The target was an HNH domain-containing protein, possibly a single domain of it: MKSIIPGEDDKRCFICQKYGPEHVHHCLHGPYRWLADKYGLTVHLCVSCHMLLHDKGRYDRELEALAQEAFESKYSHEEFMQIFQKNWR

The starting binder was a nanobody of 115 residues: QVQLQESGGGLVQAGGSLRLSCAVSGISFSDAVMYWYRQAPGKQRELVAIIYLAGSTLYADSAKGRFTISRDNTKNTVYLQMDNLKPEDTAVYYCNARDRSGSYWGQGTQVTVSS

Predicted structure:
């Protein structure tokens, strides 16, 4: 599924905007990663930004909230809660 | 044509404040993720802050607690409130808009913080 996150594309890092990002970051984690993949709740990150996210937790909470925002803009809050059964906003 | 026009830069004493503005035209502002970057002499451009469509924000460590990004969709304008400025904050500050069509840059505004 292509990303539904506004402004995301596969050409530039979502954080620093350098060309050629190598990592797809799923904005929702653990048991929700499959659903993030299914509904396109992903952004592309360069190595550096990906390491900041994973090693230091940088931006993680903000990207989770953005993913829910994007889903609810395309579908609805009720559908989000029925599918995910958790609120990140 | 997409245009981003920064303003509000200038010379300020350490400990002072500035408010930067970036007026955007030529795109649907409400559909754009807005960024502030800065570039000091001899250094690479670095992220300062991001504000998303519904107002969620993200800050670089150097900006947390001192800088506040905000947006006014009725004026197609993003702001950066910079408080407790330090000489290390001296840089050209760039506004950037990103949507599904592309990424668009302003020309930058100089911020100089004197000791």
């Amino acid at each position: 599924m292509k990303s539904i996150i506004p402004g995301e594309d596969d050409k530039r890092c979502f954080i620093c905007q350098k060309y050629g990002p190598e990592h797809v970051h799923h904005c929702l984690h653990g048991p929700y990663r499959w659903l993030a993949d299914k509904y396109g709740l992903t952004v592309h990150l360069c190595v550096s930004c990906h390491m900041l996210l994973h090693d230091k937790g940088r931006y993680d909470r903000e990207l989770e909230a953005l993913a829910q925002e994007a889903f609810e803009s395309k579908y609805s809050h009720e559908e989000f809660m029925q599918i995910f059964q958790k609120n990140w906003r | 044509q997409v245009q981003l026009q920064e303003s509000g830069g200038g010379l300020v004493q350490a400990g002072g404040s500035l408010r930067l503005s970036c007026a955007v035209s030529g795109i649907s502002f409400s559909d754009a993720v807005m960024y502030w970057y800065r570039q000091a002499p001899g250094k690479q451009r670095e992220l300062v802050a991001i504000i998303y469509l519904a107002g969620s924000t993200l800050y670089a460590d150097s900006a947390k607690g001192r800088f506040t990004i905000s947006r006014d969709n009725t004026k197609n304008t993003v702001y950066l409130q910079m408080d407790n400025l330090k000489p290390e904050d001296t840089a050209v500050y760039y506004c950037n808009a990103r949507d599904r069509s592309g990424s668009y840059w302003g020309q930058g505004t100089q911020v100089t913080v004197s000791s």

The site centred on a target loop carrying R12 through Q17 and a helical face bearing E62, L66 and E69. The nanobody hydrogen bonded to the loop's backbone through Y35, Y37 and R98, while its CDR2 lay against the helical face. Residues are numbered sequentially along each chain, not by an antibody scheme. All structures and effects on binding were computed by a structure prediction model, and none was measured.

The first variant combined S56->E in CDR2 with D99->S in CDR3, where the old residues only grazed target E69 and R12, respectively. The pair made for a worse predicted binder, leaving the starting nanobody as the current lead. No reliable pose emerged, although a glutamate beside target E69 might have been repelled.

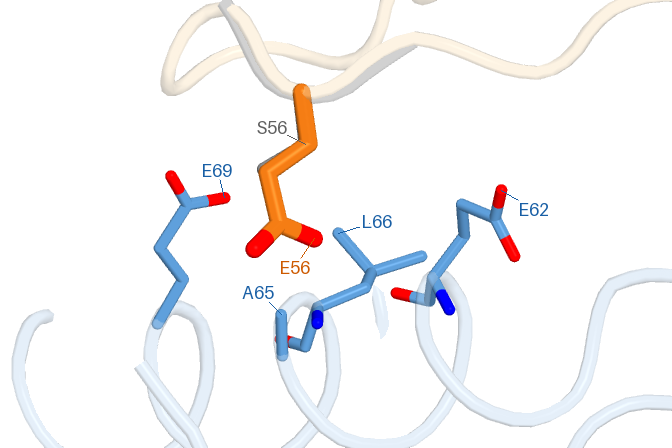
S56->E laid onto the earlier pose near target E62, L66 and E69, with the old side chain gray, the new one orange and target residues blue. Here and below, any dashes link polar atoms that lie close in one sampled model; only those that persist from model to model count as bonds in the text.

Y35->F removed the hydroxyl from a CDR1 tyrosine that hydrogen bonded to the backbone of target F14 and rested against Q17. It amounted to a roughly neutral substitution for predicted binding and was not kept. The pose was uncertain, but the hydroxyl appeared dispensable in this background.

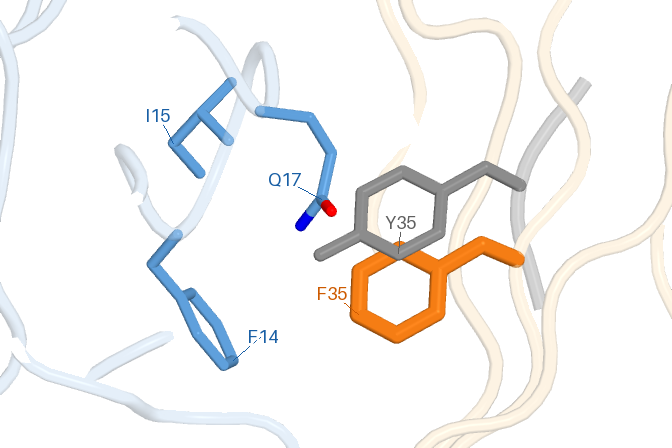
Y35->F beside target F14, I15 and Q17.

Y35->L changed the same tyrosine, together with L53->I and L58->M in CDR2, where L53 had touched target P6 and L58 had touched target Y59 and E62. In the prediction, this variant performed worse than the current lead. It could not be placed with confidence, and the loss could not be assigned to one substitution.

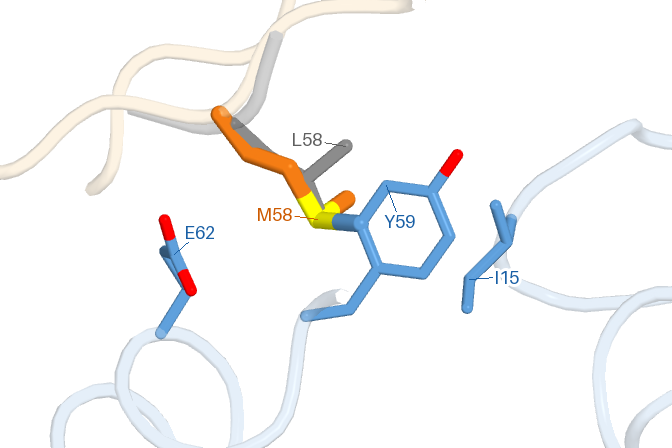
L58->M beside target I15, Y59 and E62.

R98->W, D99->Y and S103->I altered CDR3. R98 had hydrogen bonded to the target backbone at G7, R12 and C13 and formed a salt bridge with D9. D99 and S103 lay by target R12, and S103 also bonded to Q17. Where these substitutions were made, predicted affinity slipped. The new contacts were unresolved, but tryptophan probably could not replace arginine's fan of hydrogen bond donors.

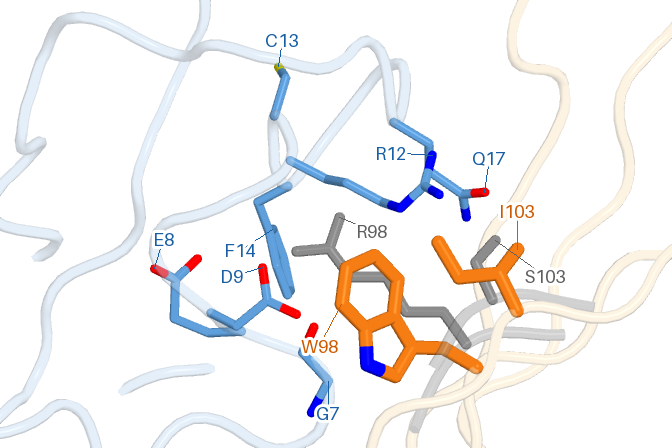
R98->W and S103->I among target G7, D9, R12, C13 and Q17.

L58->Y put an aromatic ring in place of the leucine lying against target Y59 and E62. This made for a worse binder in the model. With no dependable pose, a poor fit of the larger ring was only a plausible explanation.

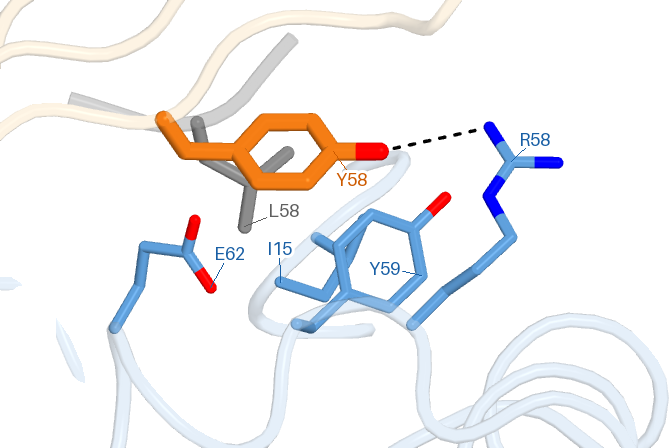
L58->Y near target I15, R58, Y59 and E62.

R100->N and G102->D changed CDR3 residues at the edge of the interface, the first brushing target S3 and E8 and the second target R12. Together they were a downgrade to predicted binding. The geometry remained uncertain, though added net negative charge may have been unwelcome near target E8 and D9.

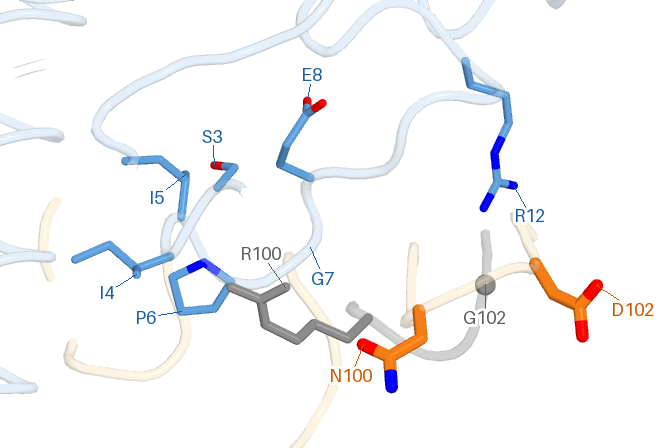
R100->N and G102->D near target S3, E8 and R12.

Y52->W, L53->F and S56->A reshaped CDR2. Y52 had lain against target F14 and L66, L53 against P6, and S56 just within reach of E69. The variant was predicted to perform worse than the current lead. No trustworthy pose was found, so crowding by the two larger side chains remained a conjecture.

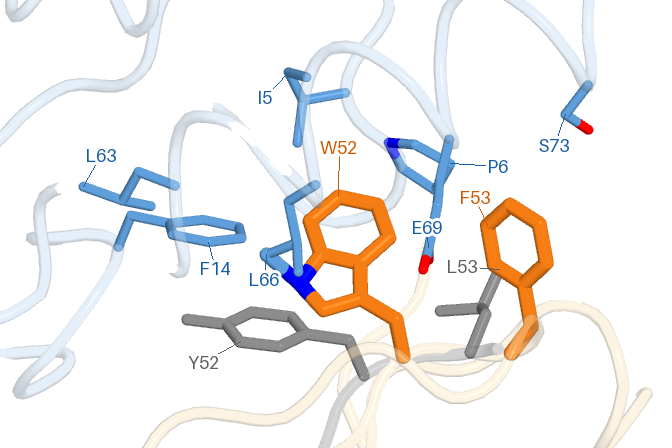
Y52->W and L53->F near target P6, F14, L66 and E69.

N96->R replaced a CDR3 asparagine that hydrogen bonded to target Q17. With this substitution, computed affinity fell. The arginine's contacts could not be established, but the position may have lacked room for a long, charged side chain.

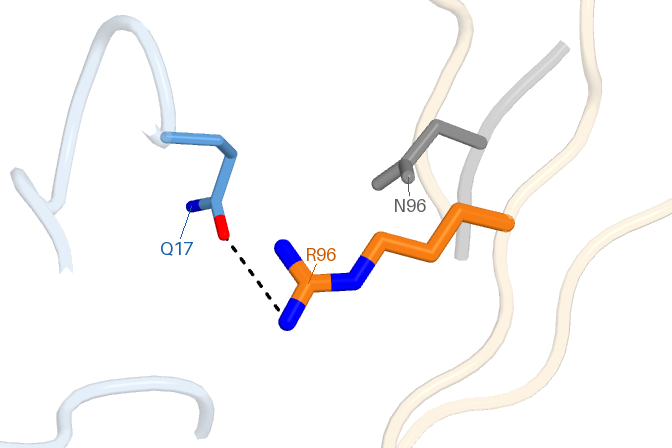
N96->R beside target Q17.

Y52->F, A54->S and R100->K came together. Y52 had contacted target F14 and L66, A54 had rested on E69, and R100 had skimmed S3 and E8. The combination made for a worse predicted binder. It gave no firm pose, and contacts did not explain the result.

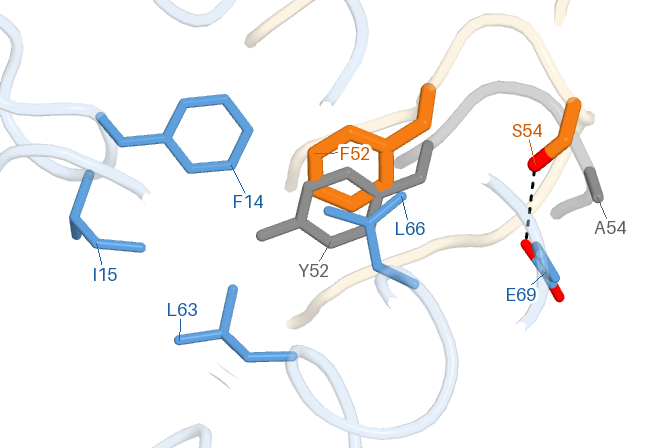
Y52->F and A54->S near target F14, L66 and E69.

R98->Y, D99->S and S103->Y replaced the arginine that gripped the target loop, the aspartate near target R12 and the serine bonded to target Q17. The set counted as a downgrade to modelled binding. Its pose was unreliable, but both variants lacking R98 had now lost ground, consistent with a role for that arginine, although both also changed binder positions 99 and 103.

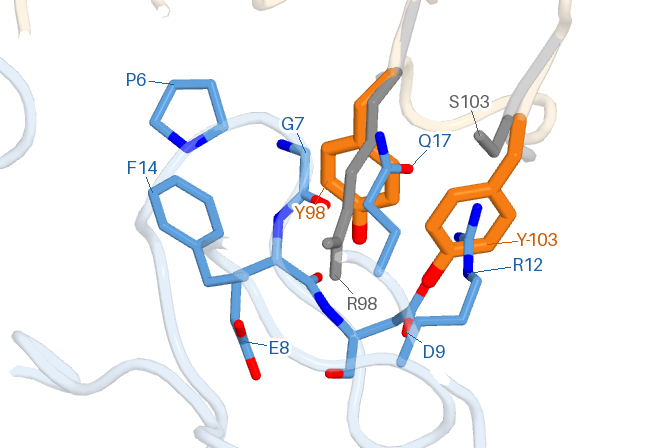
R98->Y and S103->Y laid onto the earlier pose near target G7, D9, R12 and Q17.

Y52->L, R100->Y and G102->R exchanged the ring against target F14 and L66 and the two residues that brushed target S3, E8 and R12. This variant fared worse than the current lead in the prediction. No clear pose resulted. Lost aromatic packing or repulsion from target R12 could have contributed.

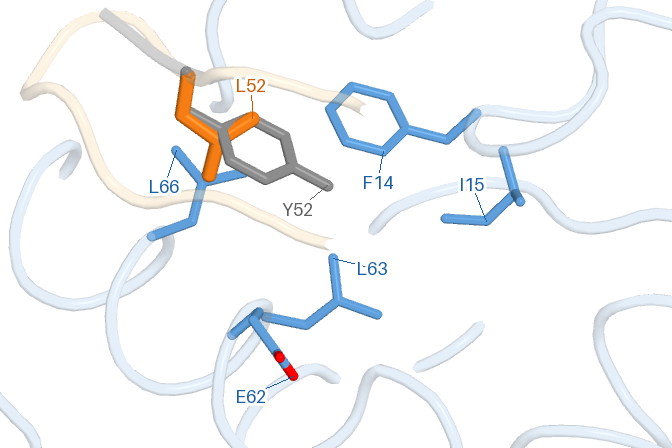
Y52->L laid onto the earlier pose near target F14, L63 and L66.

N96->A and D99->L made two CDR3 positions nonpolar, removing a hydrogen bond to target Q17 and a carboxylate that grazed target R12. Where both were made, predicted affinity climbed sharply, and the variant became the current lead. A96 scarcely reached Q17, while L99 and G102 formed backbone hydrogen bonds to R12. R98 gained a salt bridge with target E8 and A54 a backbone hydrogen bond to target E69, although D61 and S103 lost some packing. CDR3 may have settled more closely onto the loop, but neither substitution was tested alone.

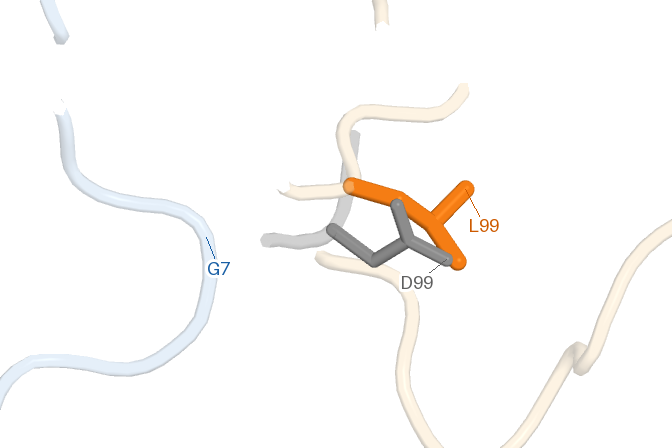
D99->L beside target G7.

Y52->F was then made by itself, on a lead in which the tyrosine lay against target L66. It made for a better predicted binder and was carried forward. F52 contacted both target F14 and L66, while A54 lost its backbone bond to E69. A ring without a hydroxyl probably suited this hydrophobic patch, a benefit that companion substitutions or the different background may earlier have hidden.

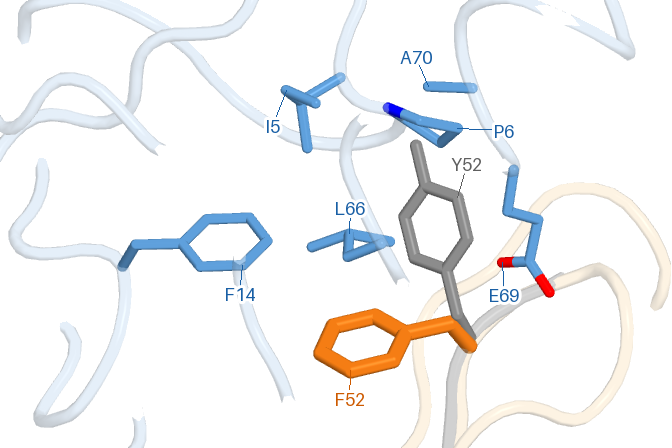
Y52->F among target P6, F14, L66 and E69.

A54->S and G102->S introduced serines where alanine rested on target E69 and the glycine backbone bonded to target R12. They amounted to a large downgrade to predicted binding and were dropped. The variant could not be placed reliably. Position 102 may have needed glycine's flexibility, or position 54 a nonpolar side chain, since both variants carrying A54->S had fared worse.

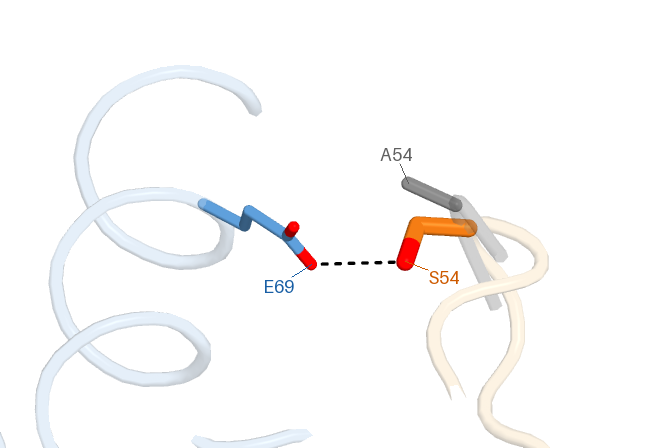
A54->S beside target E69.

S28->T and V33->I in CDR1 accompanied L99->S. S28 had no steady contact, V33 only brushed target P6, and the L99 backbone bonded to target R12. The variant performed better than the current lead in the prediction and replaced it. T28 still made no lasting contact, but I33 reached target F14, and S99 paired backbone to backbone with target G7. Elsewhere Y35 gained a hydrogen bond to target Q17, while R98 lost both its salt bridge with target D9 and its close approach to the like charge of R12. Fuller packing and the backbone pairing may both have helped. Leucine was evidently not essential at position 99, and serine there had appeared in better and worse variants alike.

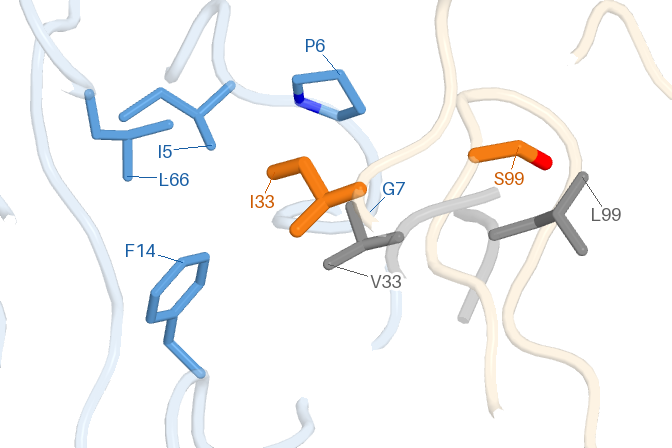
V33->I and L99->S near target P6, G7 and F14.

I50->L and Y59->L in the binder's CDR2 were combined with R100->F. I50 had grazed target F14 and I15, and binder Y59 the target's own Y59. R100 by now hydrogen bonded to the backbone of target I4 and lay against P6. With these substitutions predicted affinity fell steeply, and the current lead stood. The pose shifted, F100 met target C49, L52, R58 and Y59, and R98 lost its hold on target G7 and F14. The phenylalanine may have favored another hydrophobic patch at the loop's expense, though its effect was not isolated.

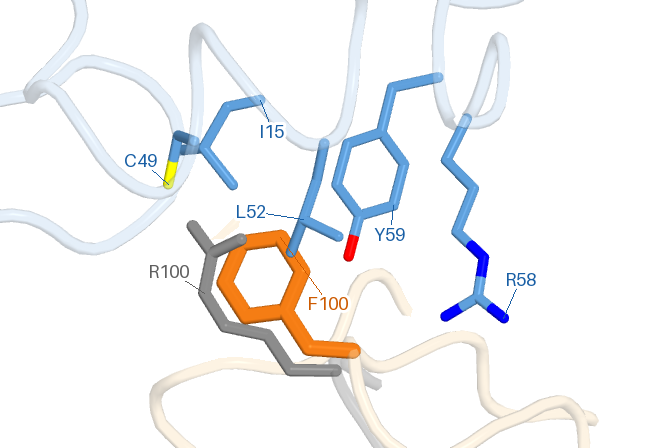
R100->F near target C49, L52, R58 and Y59, with the old binder laid onto the new pose.

The best design, predicted to bind far better than the start and with a confidently modelled interface, carried S28->T, V33->I, Y52->F, N96->A and D99->S: QVQLQESGGGLVQAGGSLRLSCAVSGITFSDAIMYWYRQAPGKQRELVAIIFLAGSTLYADSAKGRFTISRDNTKNTVYLQMDNLKPEDTAVYYCAARSRSGSYWGQGTQVTVSS

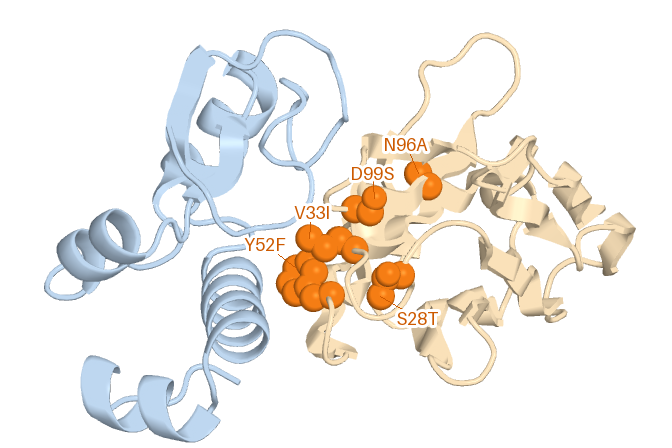
The final complex, with the target pale blue, the binder pale orange and side chains that differ from the start as orange spheres.

Against this target, the predictions favored a binder that hydrogen bonded to the exposed loop backbone and covered the neighboring hydrophobic patch. Arginines at binder positions 98 and 100 and tyrosines at 35 and 37 supplied those bonds, helped by the backbone of residue 99, although the Y35 hydroxyl had seemed optional at the start. The patch suited phenylalanine at binder position 52, the only gain traced to a single substitution, with I33 joining it on target F14. Modest aliphatic side chains at binder positions 53, 54 and 58 covered target P6, E69, Y59 and E62, binder D61 paired with target R58, and binder positions 96 and 102 were small.

The predictions disfavored tyrosine at binder position 58 and arginine at 96. On the weaker evidence of combined substitutions, they also disfavored replacing R98, R100 or G102, putting tryptophan or leucine at 52, and placing serine at 54 or glutamate at 56 beside target E69.